Scientist: The target is 8-oxo-dGTP diphosphatase from Cyanophyceae, or possibly one domain of it: MTFPSKHKQIGVAVIINDQGEVLIDRRPVGGSFGGLWEFPGGKLEPGETAAECIVREVREEIAIEVAVGESLITIDHSYPQVRLTLYVHLCQYLSGQPQTIACEEIRWVAITDLGEYRFPKANGEIIQALRQKFLS

The starting design is a 63-residue minibinder: SASVLEEYVDMGFEQFMSNEQRRAFLDLLDRLARKLENGEISEEEASRQIEEYLDRMFDESDF

Backbone model:
Amino acid sequence: MTFPSKHKQIGVAVIINDQGEVLIDRRPVGGSFGGLWEFPGGKLEPGETAAECIVREVREEIAIEVAVGESLITIDHSYPQVRLTLYVHLCQYLSGQPQTIACEEIRWVAITDLGEYRFPKANGEIIQALRQKFLS
Amino acid sequence: SASVLEEYVDMGFEQFMSNEQRRAFLDLLDRLARKLENGEISEEEASRQIEEYLDRMFDESDF
Repeated sequence: MTFPSKHKQIGVAVIINDQGEVLIDRRPVGGSFGGLWEFPGGKLEPGETAAECIVREVREEIAIEVAVGESLITIDHSYPQVRLTLYVHLCQYLSGQPQTIACEEIRWVAITDLGEYRFPKANGEIIQALRQKFLS
Repeated sequence: SASVLEEYVDMGFEQFMSNEQRRAFLDLLDRLARKLENGEISEEEASRQIEEYLDRMFDESDF
């Protein structure tokens, strides 16, 4: 029996509305840590594509419909216990009223304003890719 | 100092957690920060405890 490596695959949605704004969310803080902003997403289920994962997670966490578009970037992070692969896709907002089901706050933010928000360092590549695609 | 703990936060692991798992993770970080500040543990021991927690969490099918 081959023991599988710990490899977690994550779908990440960069959701853009007709105004060109990006949806970001912030989970509740606990104590002295937390309070970082994030792009919506979650772990792929067995047999699920990144696009399917994104649609499911966005519905579950925010209650909106999106159309998943092209890959923006794929990011690999290696840690001692786990390898994480983030499949980041551009998504078009289609419908629904964003709900804070699993987070403290949701905002639509102009790409030029993303620097005003604190994100995990690992998400810096996503923001850089967004800027290169839309602002250069 | 607690800078080693901030590195784990910056890695973004909390984006993959349920709200309950996230709360437990952040509570762990707060306890470790106090122990580091008081000299009760080393940065190596704090990292070990964080990595042990993350290892269990990543092994769970529901995570």

How does it sit?

Colleague: Binder helices 1 and 3 surround target Phe33. Helix 2 lies against target Tyr79 and Leu84, while helix 4 reaches target Lys6, Gln81 and Val82. Binder Asp10 hydrogen-bonds through its backbone to target Lys121 and Ala122. All structures and outcomes here are model predictions, untested by experiment. Each step is compared with the reference, the best design so far.

Scientist: What happens with E6D, M17V, D30Y and F58S?

Colleague: Binder Glu6 grazes target Phe33, Met17 makes a backbone hydrogen bond to target Arg27, Asp30 meets target Gly31 and Ser32, and Phe58 touches target Val82. Predicted affinity decreases. No reliable pose emerges, so the cause is unclear.

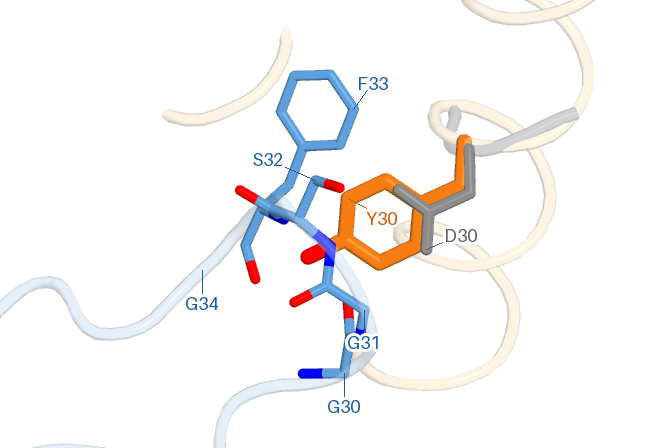
D30Y overlaid on the reference pose near target Gly31, Ser32 and Phe33, with the old side chain gray, the new one orange and target residues blue. Each close-up shows one of several predicted models, with close polar atoms joined by dashes; the text follows the consensus of the predictions, so the two can differ.

Scientist: And F13Y with F16M?

Colleague: Both phenylalanines touch target Leu84, with Phe13 also against target Tyr79 and Phe16 against target Ile10. The pair ranks higher and becomes the reference. Tyr13 keeps the Tyr79 contact and hydrogen-bonds to target Gln81, while Met16 fits among target Lys8, Tyr79, Val82 and Leu84. The added hydroxyl, the more flexible side chain, or both may help.

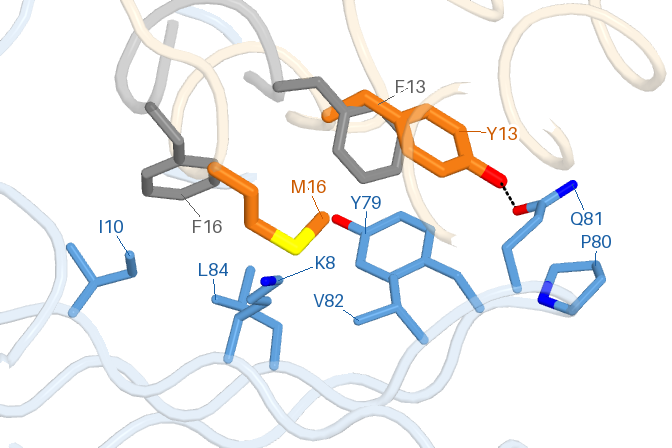
F13Y and F16M beside target Tyr79, Gln81, Val82 and Leu84.

Scientist: How about N19I, L29Y and D30T?

Colleague: Binder Asn19 and Asp30 hydrogen-bond to the target backbone at Ala102 and Ser32, respectively, and Leu29 rests on target Phe33. This step is strongly disfavored by the calculation, with no dependable pose. Lost hydrogen bonds or crowding at Phe33 could be responsible.

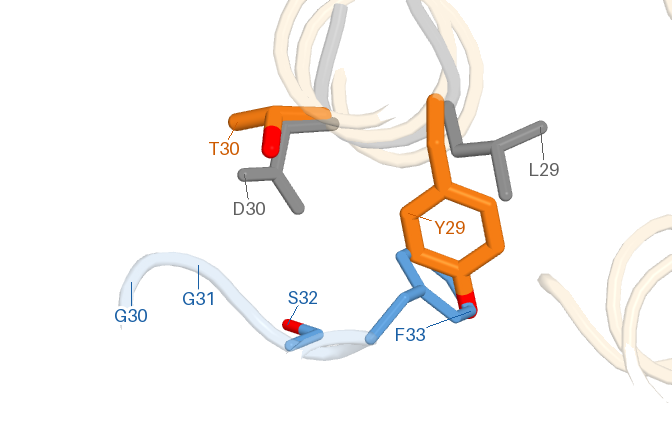
D30T and L29Y overlaid on the reference pose near target Gly31, Ser32 and Phe33.

Scientist: What if D30T comes with S61W?

Colleague: Binder Asp30 holds the target's Gly31–Ser32 loop, and Ser61 only brushes target Lys8. Predicted affinity decreases sharply, and the placement is uncertain. Branched threonine may suit that loop poorly, though the bulky tryptophan could also matter.

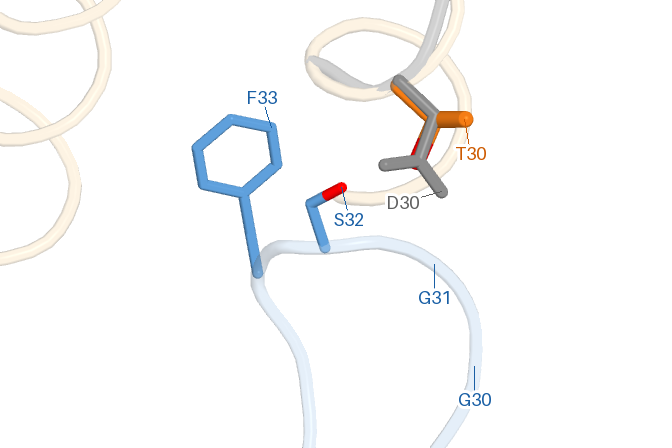
D30T overlaid on the reference pose beside target Gly31 and Ser32.

Scientist: What do L26G and D55T do?

Colleague: Binder Leu26 touches target Phe33, and Asp55 hydrogen-bonds to target Gln81. The ranking is essentially unchanged, so the reference stays. Gly26 just skims target Gly30 and Thr55 target Gln81, while binder Ala2 picks up Phe33. The old contacts seem replaceable.

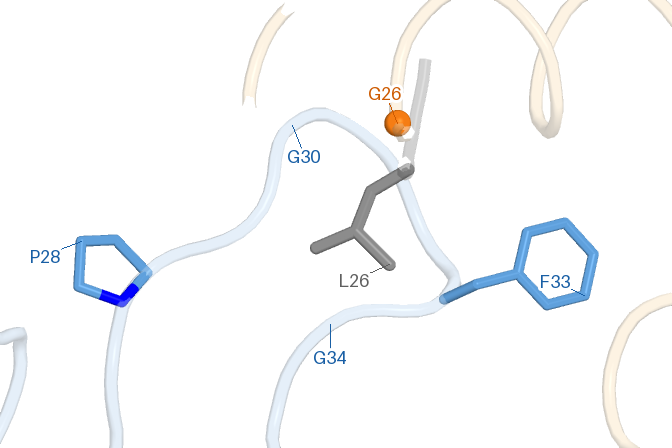
L26G near target Pro28, Gly30 and Phe33.

Scientist: And Q15T with L29V?

Colleague: Binder Gln15 lies against target Leu86, and Leu29 against target Phe33. These mutations are predicted to weaken binding. Thr15 meets target Ile10 and Val29 still reaches Phe33, but binder Leu26 and Asp30 lose packing along that loop. The shorter valine may loosen the fit.

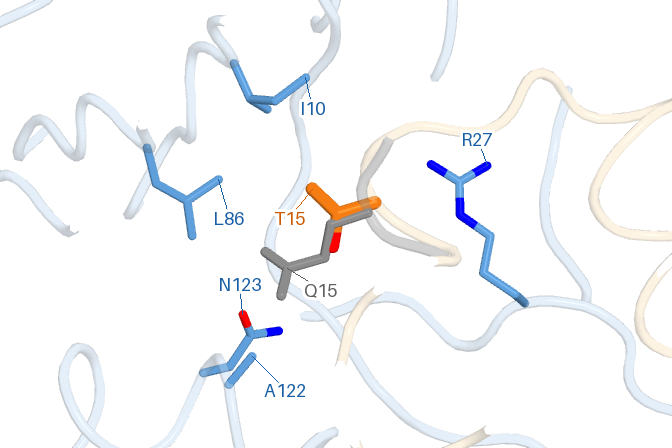
Q15T among target Ile10, Leu86 and Asn123.

Scientist: Where do M11S, E51N and F58L lead?

Colleague: Binder Met11 contacts target Tyr79, Glu51 hydrogen-bonds to target Gln81, and Phe58 covers target Lys8, Gln81 and Val82. Predicted affinity increases, and all three carry forward. Ser11 and Asn51 keep those partners, Leu58 meets target Lys6, Gln81 and Val82, and binder Gly12 takes over a backbone hydrogen bond to Tyr79. Smaller side chains may let this face settle better.

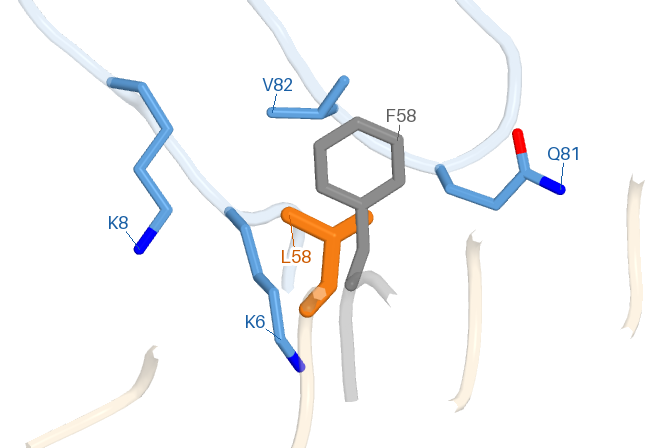
F58L beside target Lys6, Lys8, Gln81 and Val82.

Scientist: What about M16W and L58R?

Colleague: Binder Met16 sits against target Lys8, Val82 and Leu84, and Leu58 against target Lys6, Gln81 and Val82. The variant ranks far lower and cannot be placed reliably. Tryptophan may be too large, and arginine brings positive charge toward the target's lysines.

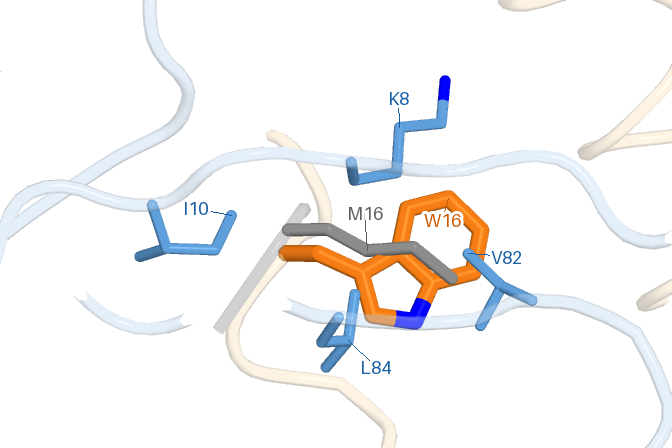
M16W near target Lys8, Val82 and Leu84.

Scientist: And M16E with L29F?

Colleague: Binder Met16 occupies that same patch, while Leu29 touches target Phe33. By the model, this design is much less likely to bind. Its pose is unresolved, but burying a carboxylate against valine and leucine is plausibly costly, and the new ring may crowd Phe33.

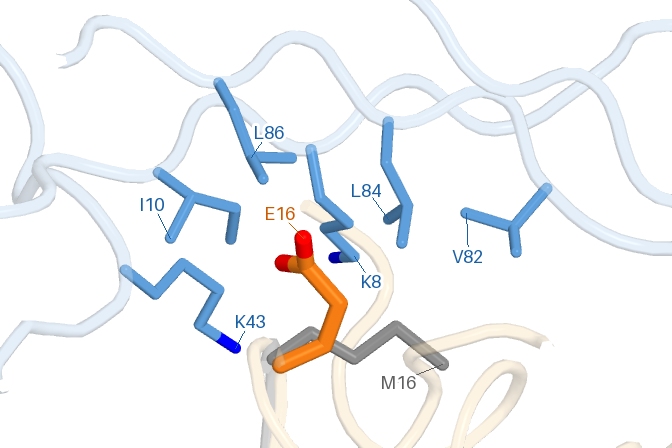
M16E overlaid on the reference pose near target Lys8, Val82 and Leu84.

Scientist: How do L5V, Q15W and M16F fare?

Colleague: Binder Leu5 touches target Phe33, Gln15 hydrogen-bonds to target Asn123, and Met16 lies on target Val82 and Leu84. The calculation strongly disfavors them and gives no trustworthy pose. The starting design accommodates Phe16, so the other mutations, or two adjacent aromatics, may be the larger problem.

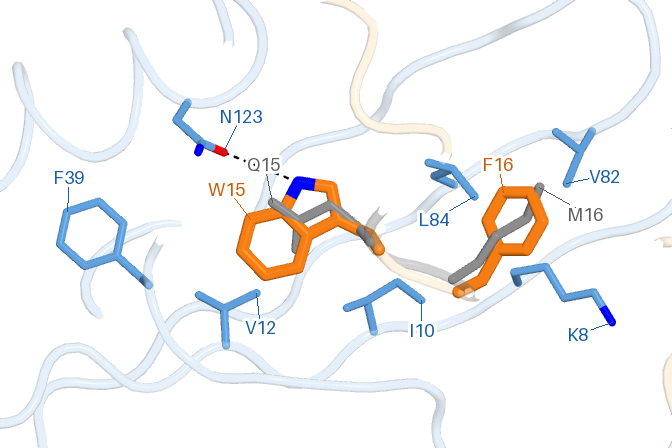
Q15W and M16F among target Ile10, Val82, Leu84 and Asn123.

Scientist: What follows from R22Y and D59Y?

Colleague: Binder Arg22 forms a salt bridge with target Glu38, despite sitting near the positive target Arg27, and Asp59 pairs with target Lys6. Predicted affinity decreases greatly. Tyr22 leans on Arg27, and Tyr59 scarcely reaches Lys6. Neutral rings apparently cannot replace the charge pairs.

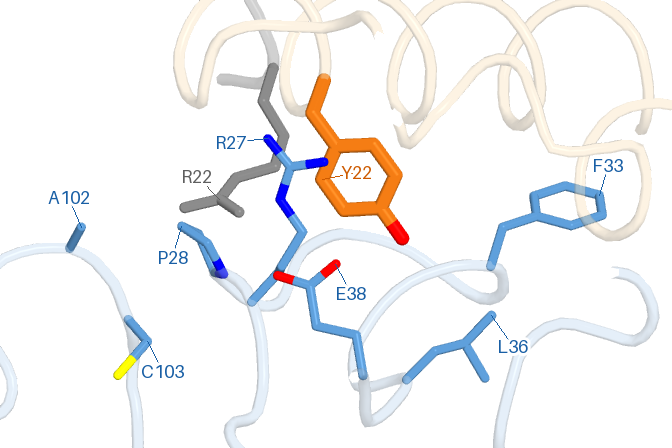
R22Y beside target Arg27, Pro28 and Glu38.

Scientist: And E6N with D30Y?

Colleague: Binder Glu6 has only a glancing contact with target Phe33, and Asp30 sits against target Gly31. This step ranks much lower, with no clear pose. Tyrosine may be too bulky so near the target backbone.

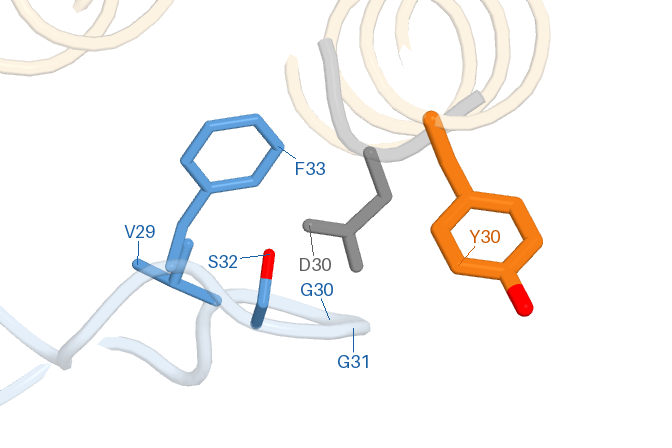
D30Y near target Gly30, Gly31 and Ser32.

Scientist: What about L5A and R22K?

Colleague: Binder Leu5 rests on target Phe33, and Arg22 pairs with target Glu38. The mutations are predicted to weaken binding substantially, leaving the placement uncertain. Alanine offers less hydrophobic surface, and lysine keeps the charge without arginine's hydrogen-bonding geometry. Either might matter.

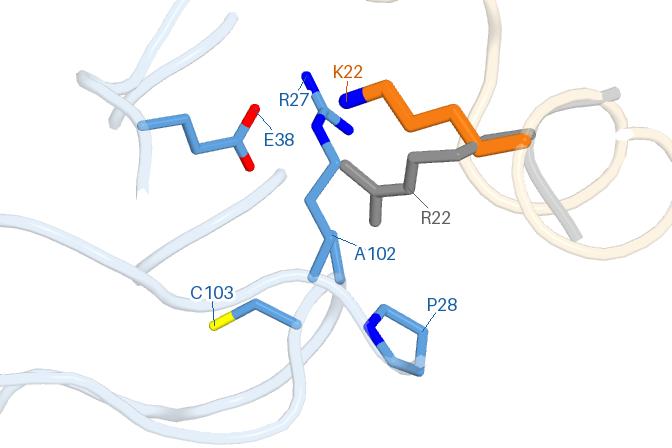
R22K overlaid on the reference pose near target Arg27 and Glu38.

Scientist: How do S11E and E14G compare?

Colleague: Binder Ser11 touches target Tyr79, and Glu14 forms a salt bridge with target Arg27. They rank far lower. Glu11 gains a salt bridge to target Lys121, but Gly14 hardly contacts Arg27, and binder Asp10 loses hydrogen bonds to target Lys121 and Ala122. Those losses may outweigh the gain, and glycine could destabilize helix 2.

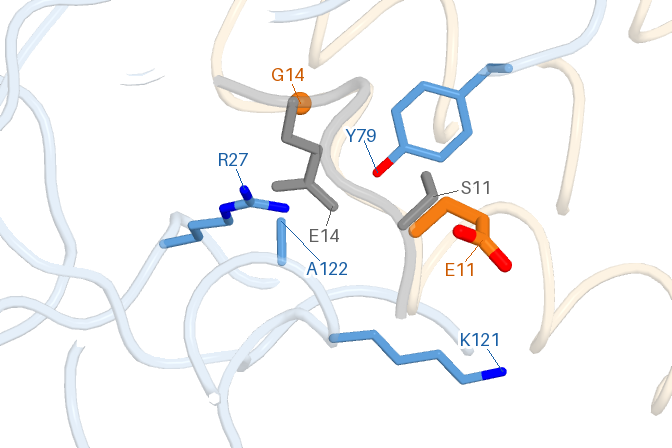
S11E and E14G with target Arg27, Tyr79 and Lys121.

Scientist: And E6R with D30Y?

Colleague: Binder Glu6 lies at the edge of target Phe33, and Asp30 against target Gly31. Predicted affinity decreases steeply, with no reliable pose. Asp30 is never mutated alone, but the repeated pattern suggests this loop prefers it to tyrosine or threonine.

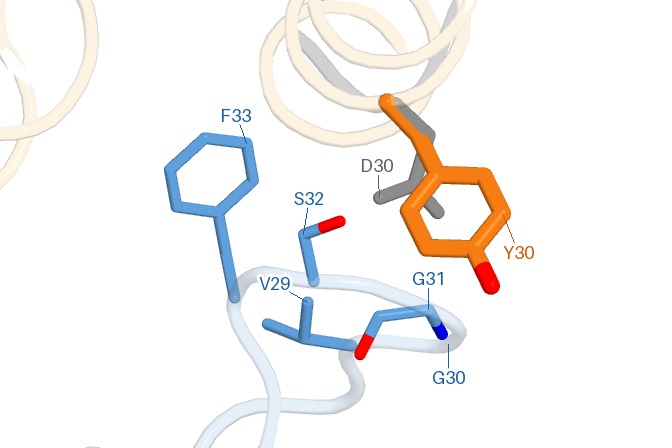
D30Y overlaid on the reference pose beside target Gly31, Ser32 and Phe33.

Scientist: What happens with N19F and L54P?

Colleague: Binder Asn19 contacts target Ala102, and Leu54 grazes target Gln81. The pair is heavily disfavored by the calculation. Phe19 reaches target Pro28, Ala102 and Cys103, Pro54 has no lasting contact, and the binder shifts, losing Tyr13's hydrogen bond to Gln81. Proline probably disrupts helix 4, though the ring could also drive the shift.

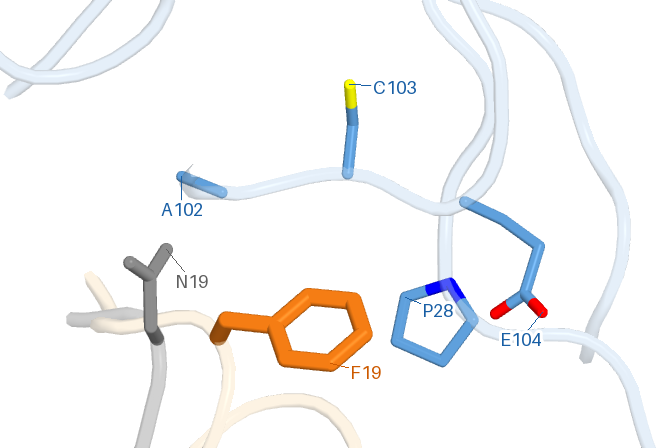
N19F beside target Pro28, Ala102 and Cys103.

Scientist: How about Q15S, A33L, L54I and F63N?

Colleague: Binder Gln15 hydrogen-bonds to target Asn123, Ala33 touches target Phe33, Leu54 brushes target Gln81, and Phe63 has no stable partner. This design is more likely to bind, by the model, and becomes the reference. Leu33 lies against Phe33 and Ile54 sits more firmly on Gln81, while Ser15 makes only faint contacts and Asn63 stays free. Better packing may explain the gain, but no mutation is isolated.

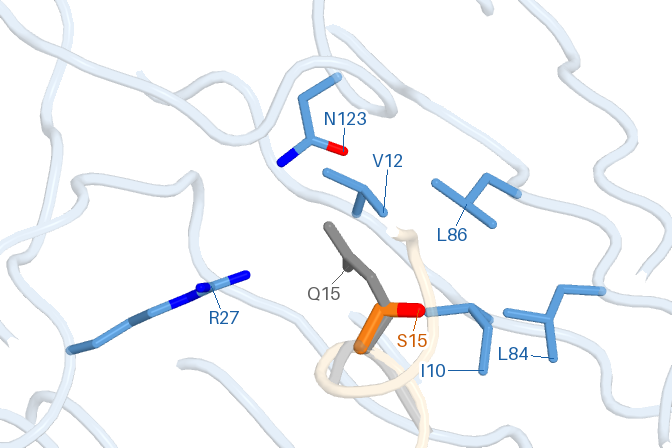
Q15S near target Ile10, Leu84, Leu86 and Asn123.

Scientist: And Y13E with L26F?

Colleague: Binder Tyr13 nestles against target Tyr79, Gln81 and Val82, and Leu26 lightly touches target Pro28. The variant ranks much lower and has no convincing pose. Losing the tyrosine ring is a likely cause, although position 26 tolerating glycine does not mean it has room for phenylalanine.

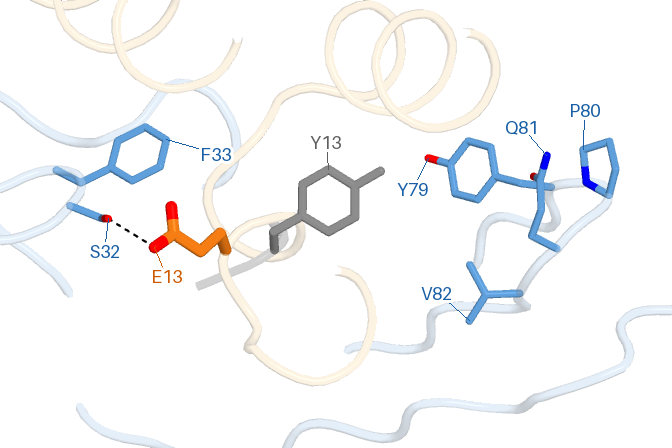
Y13E beside target Tyr79, Gln81 and Val82.

Scientist: What do L33W and S61D do?

Colleague: Binder Leu33 touches target Phe33, and Ser61 hydrogen-bonds to target Lys43. They are predicted to strengthen binding, and both are kept. Trp33 spans target Ser32 and Phe33, Asp61 forms salt bridges with target Lys8 and Lys43, and binder Met16 gains a backbone hydrogen bond to Lys43. Broader packing and complementary charge may both contribute.

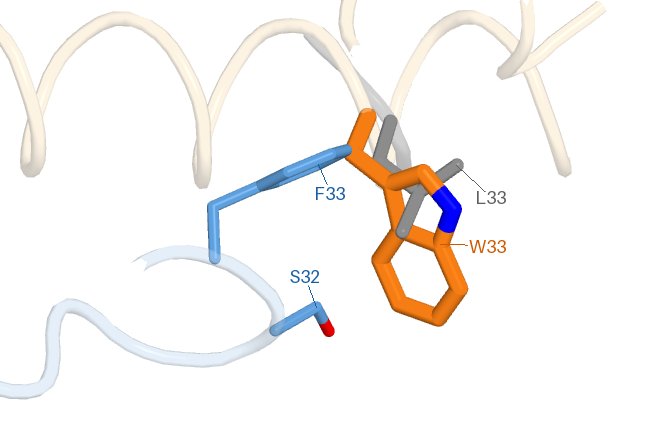
L33W beside target Ser32 and Phe33.

Scientist: Which design is best overall?

Colleague: That one, which ranks far higher than the start and has a confidently predicted interface. It carries M11S, F13Y, Q15S, F16M, A33W, E51N, L54I, F58L, S61D and F63N: SASVLEEYVDSGYESMMSNEQRRAFLDLLDRLWRKLENGEISEEEASRQINEYIDRMLDEDDN

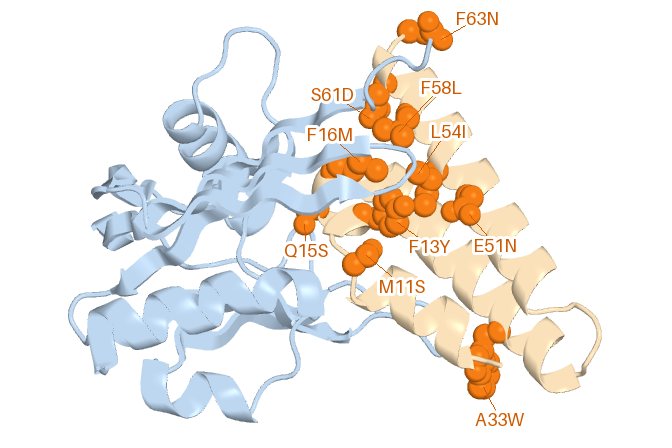
The final complex, with the target pale blue, the binder pale orange and side chains that differ from the start as orange spheres.

Scientist: So what does this target want from a binder?

Colleague: The mutations come in groups, so individual preferences are inferred. The predictions favor hydrophobic cover around target Phe33, from binder Leu5, Val9, Leu29 and a large residue such as Trp33, with Asp30 against the neighboring target backbone. Along target Tyr79, Gln81, Val82 and Leu84, they favor a hydrogen-bonding aromatic at binder position 13, flexible methionine at 16, and aliphatic side chains at 54 and 58.

Around these patches they favor complementary charges: binder Asp10 with target Arg118, Glu14 with target Arg27, Arg22 with target Glu38, and Asp59, Asp61 and Asp62 facing the target's cluster of Lys6, Lys8 and Lys43. They argue against shrinking binder Leu5, replacing Leu29 or Asp30, putting glutamate at 13 or 16 or tryptophan at 16, removing the salt bridges, or placing proline within helix 4.